The starting design was an antibody Fv set against a hemerythrin-like domain-containing protein from Betaproteobacteria.

Target sequence: MNMEWQEKYKIGNADIDASQKALFELSSQIASSDDWMTLRPMIVSLFKHMQTQFELEEALMAQVNFPGAQAHAQDHQNLLARLRDRSMDVGKGHMNKKAIVGVTTDWAHRHVVNQDAELAHYLAAWA

Starting design: VH: QVQLVQSGAEVKKPGSSVKVSCKASGGTFSYFLIHWVRQAPGQGLEWIGRIAPFRGRTNYNQKFKGRATITADKSTSTAYMELSSLRSEDTAVYYCARGTELSFLGFGYWGQGTLVTVSS VL: QIQLTQSPSSLSASVGDRVTITCSASSSVRTIYWYQQKPGKAPKAWIYYTNNLQSGVPSRFSGSGSGTDYTLTISSLQPEDFATYYCQQEEDDIVTFGGGTKVEIK

The two are predicted to dock like this:
Amino acid sequence: MNMEWQEKYKIGNADIDASQKALFELSSQIASSDDWMTLRPMIVSLFKHMQTQFELEEALMAQVNFPGAQAHAQDHQNLLARLRDRSMDVGKGHMNKKAIVGVTTDWAHRHVVNQDAELAHYLAAWA
Amino acid sequence: QVQLVQSGAEVKKPGSSVKVSCKASGGTFSYFLIHWVRQAPGQGLEWIGRIAPFRGRTNYNQKFKGRATITADKSTSTAYMELSSLRSEDTAVYYCARGTELSFLGFGYWGQGTLVTVSS
Amino acid sequence: QIQLTQSPSSLSASVGDRVTITCSASSSVRTIYWYQQKPGKAPKAWIYYTNNLQSGVPSRFSGSGSGTDYTLTISSLQPEDFATYYCQQEEDDIVTFGGGTKVEIK
Repeated sequence: MNMEWQEKYKIGNADIDASQKALFELSSQIASSDDWMTLRPMIVSLFKHMQTQFELEEALMAQVNFPGAQAHAQDHQNLLARLRDRSMDVGKGHMNKKAIVGVTTDWAHRHVVNQDAELAHYLAAWA
Repeated sequence: QVQLVQSGAEVKKPGSSVKVSCKASGGTFSYFLIHWVRQAPGQGLEWIGRIAPFRGRTNYNQKFKGRATITADKSTSTAYMELSSLRSEDTAVYYCARGTELSFLGFGYWGQGTLVTVSS
Repeated sequence: QIQLTQSPSSLSASVGDRVTITCSASSSVRTIYWYQQKPGKAPKAWIYYTNNLQSGVPSRFSGSGSGTDYTLTISSLQPEDFATYYCQQEEDDIVTFGGGTKVEIK
């Protein structure tokens, strides 16, 4: 599955859009790497990056009174929980790259195109 | 409970205009998109346009630009759709619809429909 | 504007049959919504985000697809499933519907 960033994924917030592009790039690098020594720090970075980005998104949703904020944040919690379990496995010396790529693929192809697109439409109408 | 209650059926002559209302209750009117959709007898669903009541921003199906006007009154939680220069092919049931917290862009709530009949 | 083509336009099937309805977009869309409409009534939201069932929708219904090709499947048709089903998309602030698929029970 192609983890290619597309301009149509922008929500219209410069900081979040830049962070989302970087997250796509990191996810693509993880998917294409087979080297354990390269993967380990990238997976740690992936979790931290996703967590920080979701906090920025949730703060923005609260600021603009987005009515979908609770459902959106719940999806963030579900994605982070799945990724956290896989990141903890890596800390114990066990790499499940397929499961990690499954989380990032689900984020890119379901969360971004559904949940983030709804926020983008709301932000355009709110402004 | 979110409910959308529309104004009653109308009979109109060709060349005239119609204005259908959609009163929302049981929710936060201003933060949801209100859509208008019509269905001619025996035909499918056709989207007319939508309004974001908070700022009044609208988007229209190009087919209806110039004839349809969608407005909202936040103080009464009511959206309106006005269609001008009516023709017989505008005979249809007109629905309003709203998104939900789970699916902002979906049409989770629908009004009961308003039959508009255009005949000479 | 993105055109949605539903297939078939109508079908007749027996109780217990597996029924598949397709929705094809003229260009790639993010997601598809599905609605059920019974004669004389307003449509009801049925499936959102391609494969999520609305509350109260029986588990015999499912949705799938991506890009331009989407499906709604009824695994075991029941008499109450007689209705017309519409797909819908939104891209660039413009909404379109498919032409509908009428499902009749033999």

Binder residues are marked HC (heavy chain) or LC (light chain), and unmarked residues belong to the target. Numbering runs sequentially along each chain and follows no antibody scheme. Structures and outcomes alike were computed, not measured, with each effect drawn from a comparison of modelled interfaces.

The Fv sat across a target loop, Asn65 to Gly68, and the helical stretch from Val113 to Trp126. Its third heavy-chain loop spanned the two, with HC Phe104 touching both and the backbones of HC Phe104 and HC Leu105 hydrogen-bonded to Glu118. The first heavy-chain loop lay against Pro67, the second met the target's C-terminal end, and the light chain ran along the helix from Val113 to His121. Each trial was built on, and compared with, the best design so far, called the incumbent.

## Trial 1: HC Phe32Leu and LC Glu90Asp

HC Phe32, which rested on Pro67, became leucine, and LC Glu90, which lay against His121 and hydrogen-bonded to it, became aspartate. The variant was predicted to bind far worse. It could not be placed reliably on the target, so its contacts were unknown. Both new side chains were smaller and may have fallen short of their partners, but either could have caused the loss.

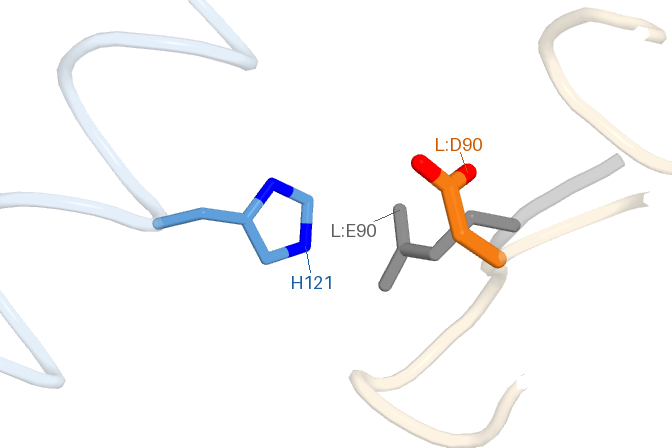
LC Glu90Asp beside His121, with the old side chain in gray, the new one in orange and the target in blue. These views use one predicted model apiece and draw its polar contacts as dashes; the discussion ignores those that don't recur across predictions.

## Trial 2: HC Arg57Ile and LC Tyr49Asp

Isoleucine replaced HC Arg57, which touched Ala124 and hydrogen-bonded to its backbone. Aspartate replaced LC Tyr49, which contacted Asn114 and Glu118 and hydrogen-bonded to Gln115 and Glu118. The result was a much poorer predicted binder with no dependable pose. An isoleucine side chain cannot donate a hydrogen bond, and aspartate may have repelled Glu118, but the two effects were not separated.

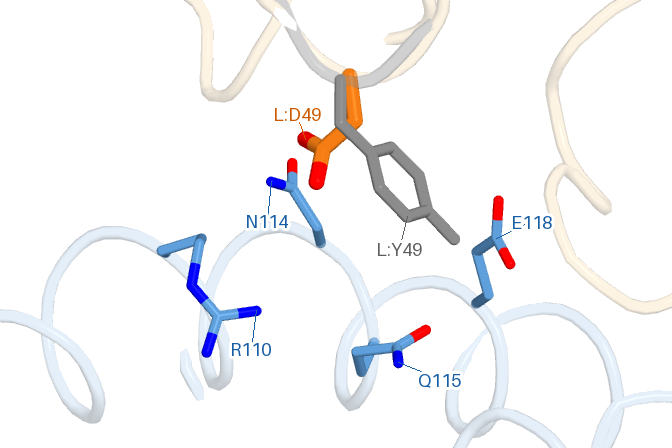
LC Tyr49Asp, overlaid on the earlier design's pose, with Arg110, Asn114, Gln115 and Glu118.

## Trial 3: HC Phe32Val and HC Arg55Trp

HC Phe32, the neighbor of Pro67, became valine. HC Arg55, which lay against Trp126 and Ala127 and hydrogen-bonded to the Trp126 backbone, became tryptophan. This design was predicted to bind far more weakly, and its placement was uncertain. Losing the ring on Pro67 or losing the flexible donor at the helix end could each account for that.

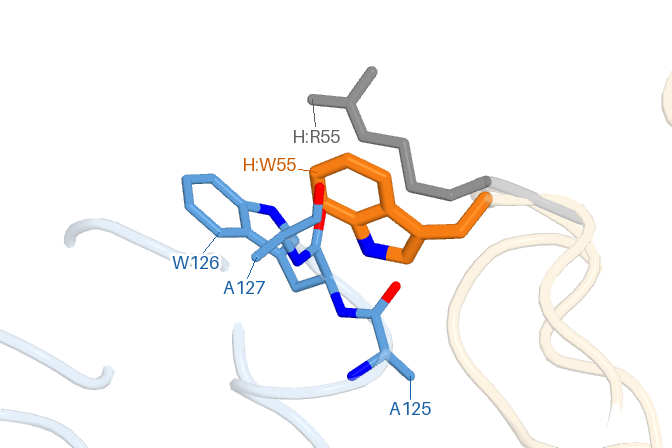
HC Arg55Trp, overlaid on the earlier design's pose, with Ala125, Trp126 and Ala127.

## Trial 4: HC Arg57Asn and HC Leu105Ile

Asparagine took the place of HC Arg57 at Ala124. Isoleucine replaced HC Leu105, which touched Glu118 and His121 and bonded to Glu118 through its backbone. The pair made a poorer predicted binder, whose contacts could not be assigned. Asparagine may have been too short to reach Ala124, or isoleucine, which branches next to the backbone, may have disturbed the bond to Glu118.

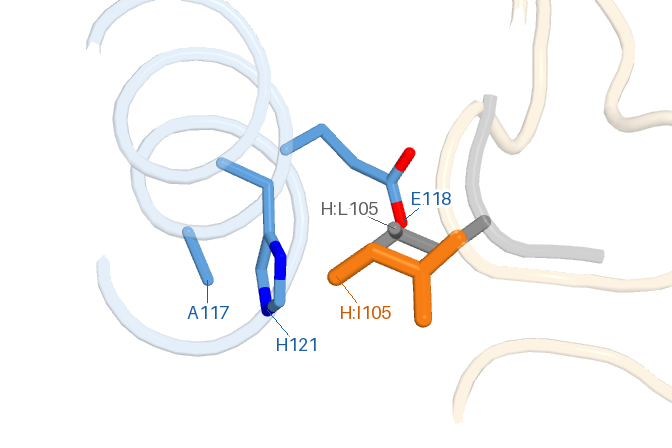
HC Leu105Ile with Ala117, Glu118 and His121.

## Trial 5: HC Phe104His

HC Phe104, nestled among Phe66, Pro67, Glu118 and Tyr122, became histidine. With this mutation alone, the Fv was predicted to bind far worse. No trustworthy pose emerged, but the result suggested that a polar ring was a poor substitute in these largely nonpolar surroundings.

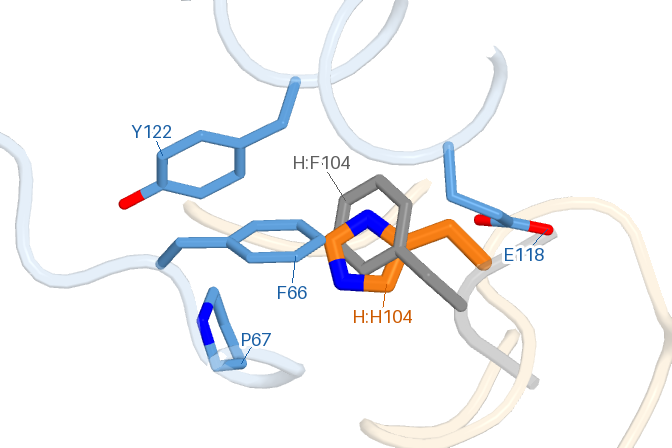
HC Phe104His with Phe66, Pro67, Glu118 and Tyr122.

## Trial 6: HC Phe104Asn

The same phenylalanine, bridging the target's loop and helix, was changed to asparagine. The variant was predicted to bind much more weakly and had no reliable placement. A small amide would probably cover little of this patch and pay a price for leaving water.

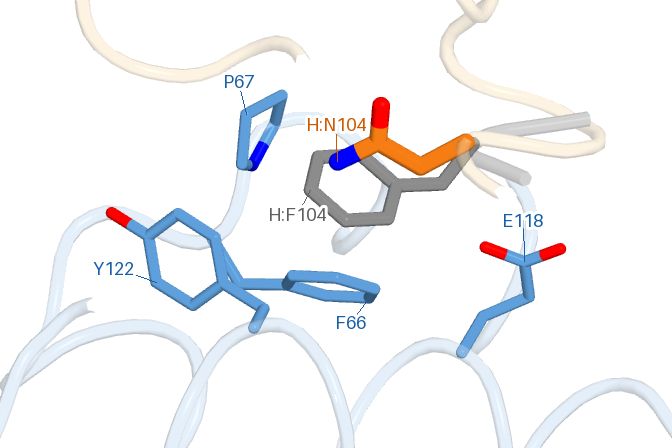
HC Phe104Asn with Phe66, Pro67, Glu118 and Tyr122.

## Trial 7: HC Ser103Gly

HC Ser103, which only grazed Glu118, became glycine. This gave a far poorer predicted binder with an unresolved pose. So slight a contact did not explain the loss. Glycine may have loosened the loop that presented the next two residues to the target.

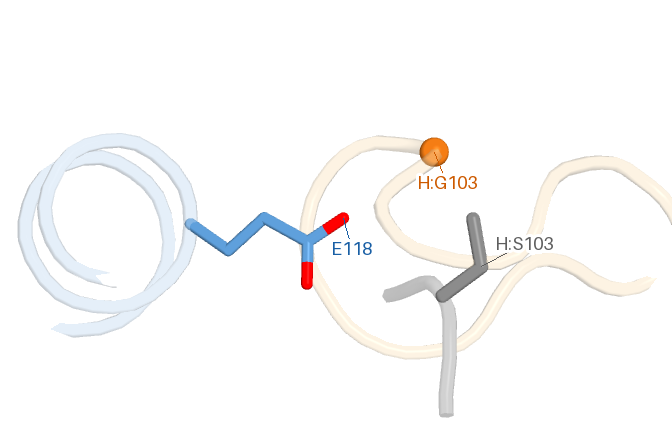
HC Ser103Gly, overlaid on the earlier design's pose, with Glu118.

## Trial 8: HC Phe104Ile

Isoleucine replaced the HC Phe104 ring that met Phe66, Pro67, Glu118 and Tyr122. The design was predicted to bind worse, though the drop was smaller than with histidine or asparagine. Its contacts were uncertain, but keeping a nonpolar side chain plausibly softened the loss.

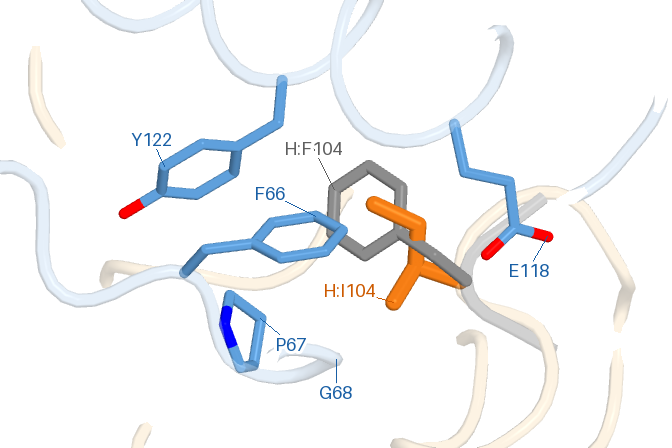
HC Phe104Ile with Phe66, Pro67, Gly68, Glu118 and Tyr122.

## Trial 9: LC Arg30Phe

LC Arg30, which lay along Val113 and Ala117, became phenylalanine. The mutant was predicted to bind far more weakly and could not be positioned with confidence. Nonpolar neighbors alone did not explain this. A rigid ring may not have fitted where a flexible chain did, or the positive charge may have mattered.

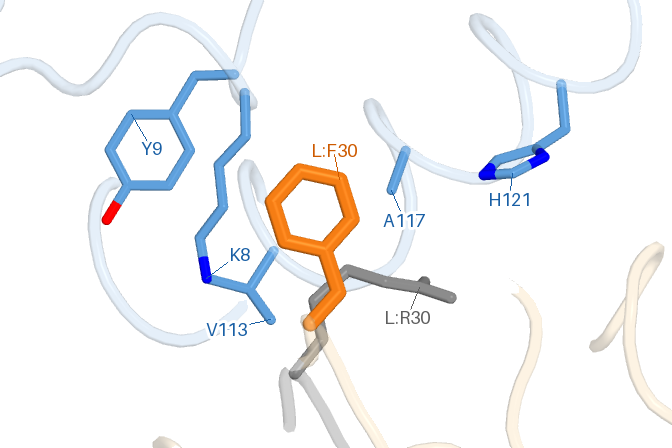
LC Arg30Phe with Lys8, Tyr9, Val113, Ala117 and His121.

## Trial 10: HC Phe104Val and LC Asp93Ser

HC Phe104, between loop and helix, became valine, while LC Asp93, hydrogen-bonded to His121, became serine. The variant was predicted to bind about as well as the starting design, which remained the incumbent.

HC Val104 kept Phe66, Pro67 and the backbone bond to Glu118 but no longer reached Tyr122. LC Ser93 merely brushed Ala124, and HC Tyr31 and HC Glu101 both lost contact with Pro67. An aromatic ring at HC position 104 thus seemed dispensable in this pairing. The contacts did not explain why valine fared better than isoleucine, and the serine may have compensated.

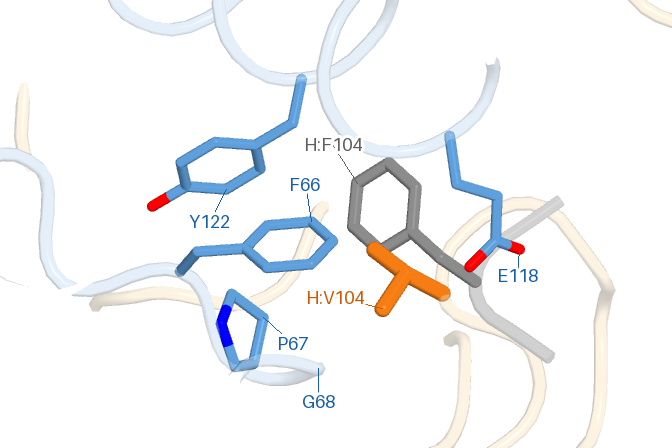
HC Phe104Val with Phe66, Pro67, Gly68, Glu118 and Tyr122.

## Trial 11: HC Arg57Lys and HC Leu102Ala

HC Arg57, bonded to the Ala124 backbone, became lysine, and HC Leu102, in marginal contact with Ala71 and Glu118, became alanine. The design was predicted to bind better and became the incumbent, carrying both mutations forward.

HC Lys57 only skimmed Ala124 and Ala125, without the hydrogen bond, and HC Ala102 kept the same faint contacts as leucine. No new contact explained the gain. Trimming a little-used leucine may have helped the loop settle, but neither mutation was tested alone.

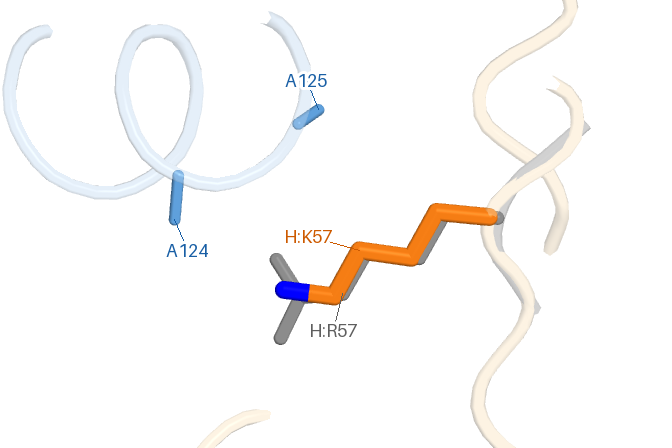
HC Arg57Lys with Ala124 and Ala125.

## Trial 12: HC Glu101Asn and LC Thr31Tyr

Asparagine replaced HC Glu101, which leaned on Pro67, and tyrosine replaced LC Thr31, which scarcely met Asn114. A much poorer predicted binder resulted, with no dependable pose. The shorter asparagine may have lost Pro67, or the bulky tyrosine may have crowded the helix.

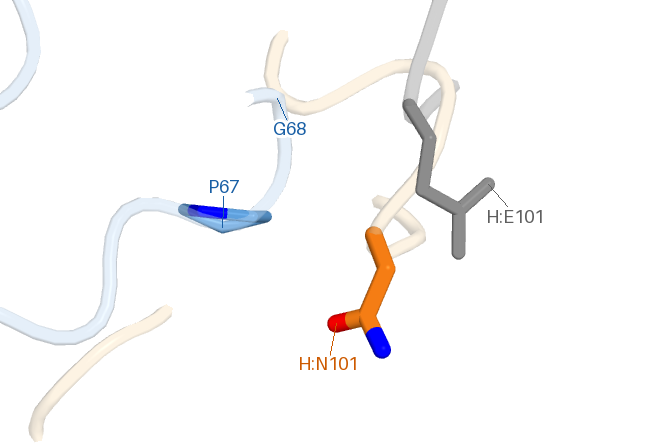
HC Glu101Asn with Pro67 and Gly68.

## Trial 13: HC Tyr31Met

HC Tyr31, which in the incumbent touched Asn65, Pro67, Tyr122 and Trp126, became methionine. Predicted binding was essentially unchanged, and the mutation was not kept. Methionine retained only Asn65 and Pro67, suggesting that the ring's contacts with the two aromatic residues brought little net benefit.

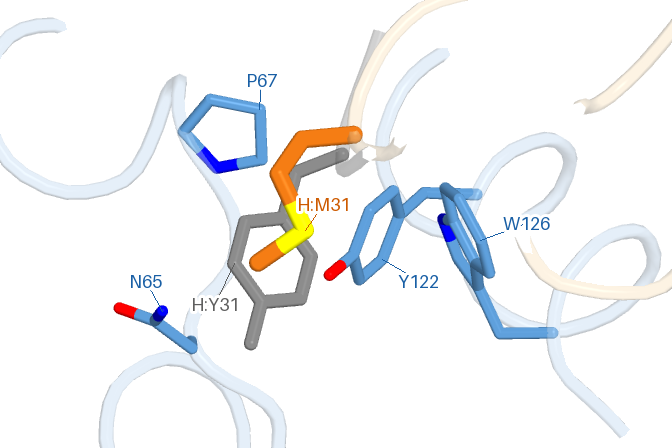
HC Tyr31Met with Asn65, Pro67, Tyr122 and Trp126.

## Trial 14: HC Tyr31Asn

The same tyrosine, lying against both loop and helix, was changed to asparagine. This variant was predicted to bind more tightly and took over as the incumbent.

HC Asn31 stayed against Pro67 and formed hydrogen bonds to Tyr122 and the Asn65 backbone. Elsewhere, LC Tyr49 lost its bond to Gln115. An amide can both donate and accept hydrogen bonds, which may have suited the polar groups here better than packing alone.

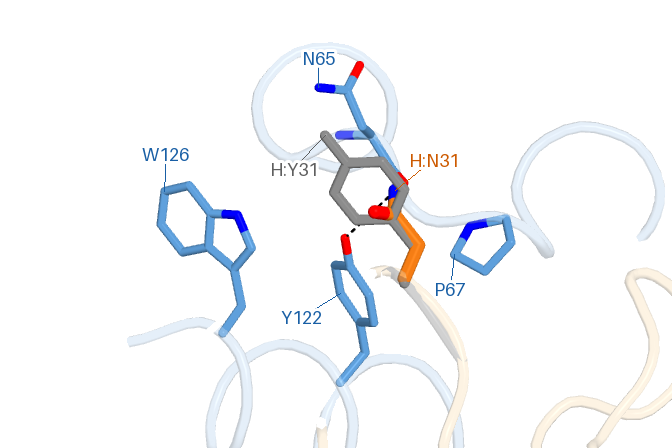
HC Tyr31Asn with Asn65, Pro67, Tyr122 and Trp126.

## Trial 15: HC Phe104Lys

HC Phe104, still set among Phe66, Pro67, Glu118 and Tyr122, became lysine. The Fv was predicted to bind far worse, and its pose was uncertain. Although Glu118 offered an opposite charge, the cost of placing a charged group in a mostly nonpolar patch probably outweighed any attraction.

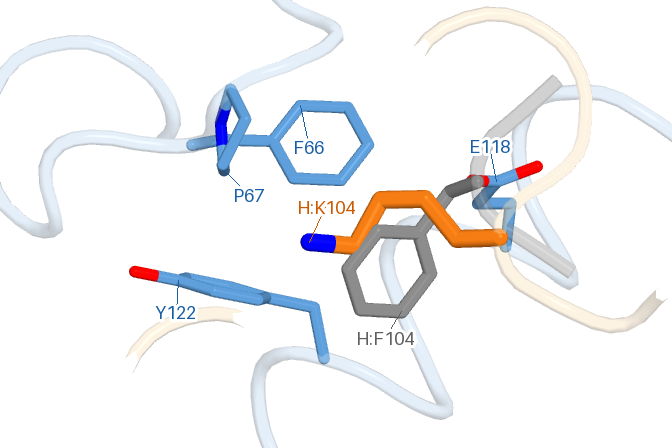
HC Phe104Lys with Phe66, Pro67, Glu118 and Tyr122.

## Trial 16: LC Tyr49Asp and LC Glu90Asn

LC Tyr49, touching Asn114 and Glu118 and hydrogen-bonded to the latter, became aspartate. LC Glu90, touching and bonded to His121, became asparagine. Together they gave a better predicted binder, which became the incumbent.

LC Asp49 kept contact with Asn114 but put a negative charge near Glu118, and LC Asn90 hardly reached His121. Elsewhere, HC Lys57 gained a hydrogen bond to the Ala124 backbone, LC Asp93 settled against His121, and LC Thr31 lost a bond it had formed with Asn114. The local changes looked unfavorable, so the gain may have come from a shift across the interface. LC Tyr49Asp had also been part of the large loss in trial 2, so that loss probably depended on its partner mutation or the surrounding sequence.

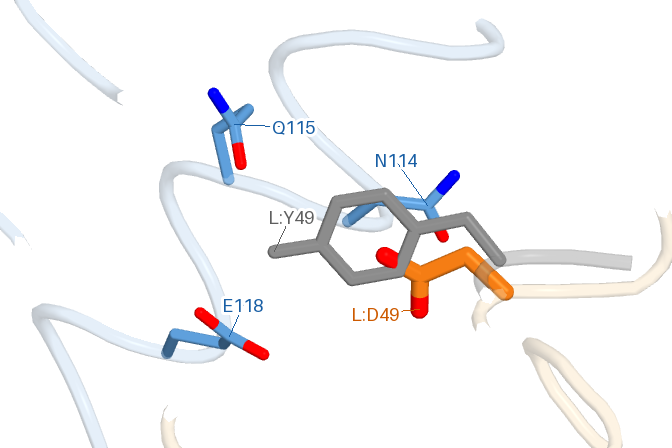
LC Tyr49Asp with Asn114, Gln115 and Glu118.

## Trial 17: HC Asn31Tyr

HC Asn31, which now touched Pro67 and bonded to Tyr122 but no longer to Asn65, was returned to tyrosine. The variant was predicted to bind about equally well, and the incumbent stood. Tyrosine rested against Asn65, Pro67 and Tyr122. The advantage of asparagine in trial 14 therefore seemed to depend on context, perhaps on the bond to Asn65.

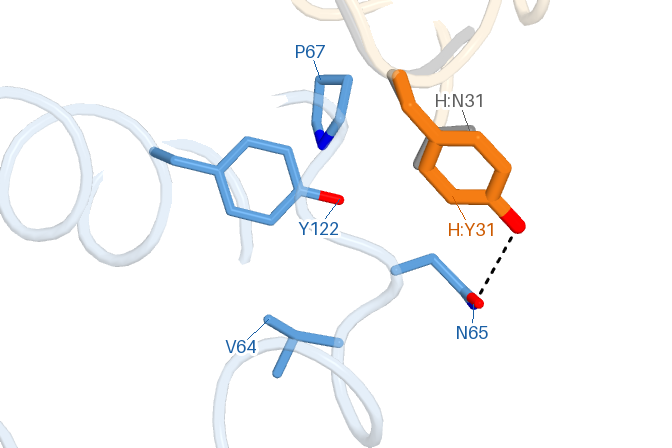
HC Asn31Tyr with Val64, Asn65, Pro67 and Tyr122.

## The final design and what the target favors

The best design was that of trial 16, carrying HC Tyr31Asn, HC Arg57Lys, HC Leu102Ala, LC Tyr49Asp and LC Glu90Asn. It was predicted to bind far better than the start, and its interface was modelled with confidence.

Final design: VH: QVQLVQSGAEVKKPGSSVKVSCKASGGTFSNFLIHWVRQAPGQGLEWIGRIAPFRGKTNYNQKFKGRATITADKSTSTAYMELSSLRSEDTAVYYCARGTEASFLGFGYWGQGTLVTVSS VL: QIQLTQSPSSLSASVGDRVTITCSASSSVRTIYWYQQKPGKAPKAWIYDTNNLQSGVPSRFSGSGSGTDYTLTISSLQPEDFATYYCQQNEDDIVTFGGGTKVEIK

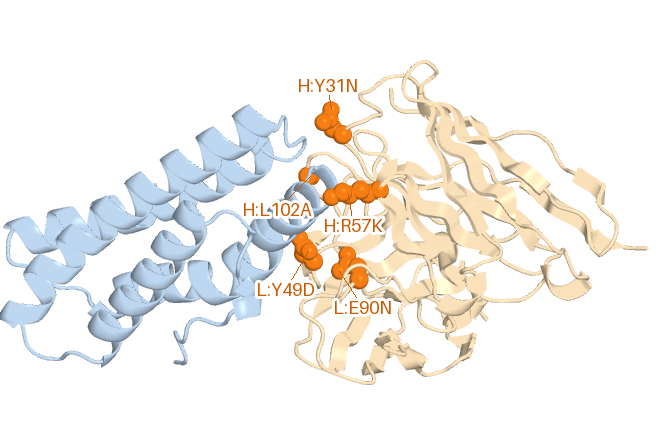
The whole final complex, with the target in pale blue, the binder in pale orange and the side chains that differ from the start as orange spheres.

The predictions favored a binder that bridged the target's loop and helix. At the center, they favored a nonpolar side chain at HC position 104 against Phe66 and Pro67, with backbone hydrogen bonds from it and HC Leu105 to Glu118. Phenylalanine served well, valine matched it when paired with LC Asp93Ser, and isoleucine fell short. HC Phe32 and HC Glu101 also covered Pro67, although they were changed only alongside other residues.

Along the helix, the favored design kept LC Arg30 over Val113 and Ala117, LC Asp93 against His121, and HC Phe54 against Tyr122, Ala125 and Trp126. Long, positively charged donors at HC positions 55 and 57 reached the backbone near the helix end. HC position 31 accepted asparagine, tyrosine or methionine, each touching Pro67, and the hydrogen bonds from LC positions 49 and 90 could be given up together.

The clearest things to avoid, according to the predictions, were a polar or charged side chain at HC position 104, glycine at HC position 103 and phenylalanine at LC position 30.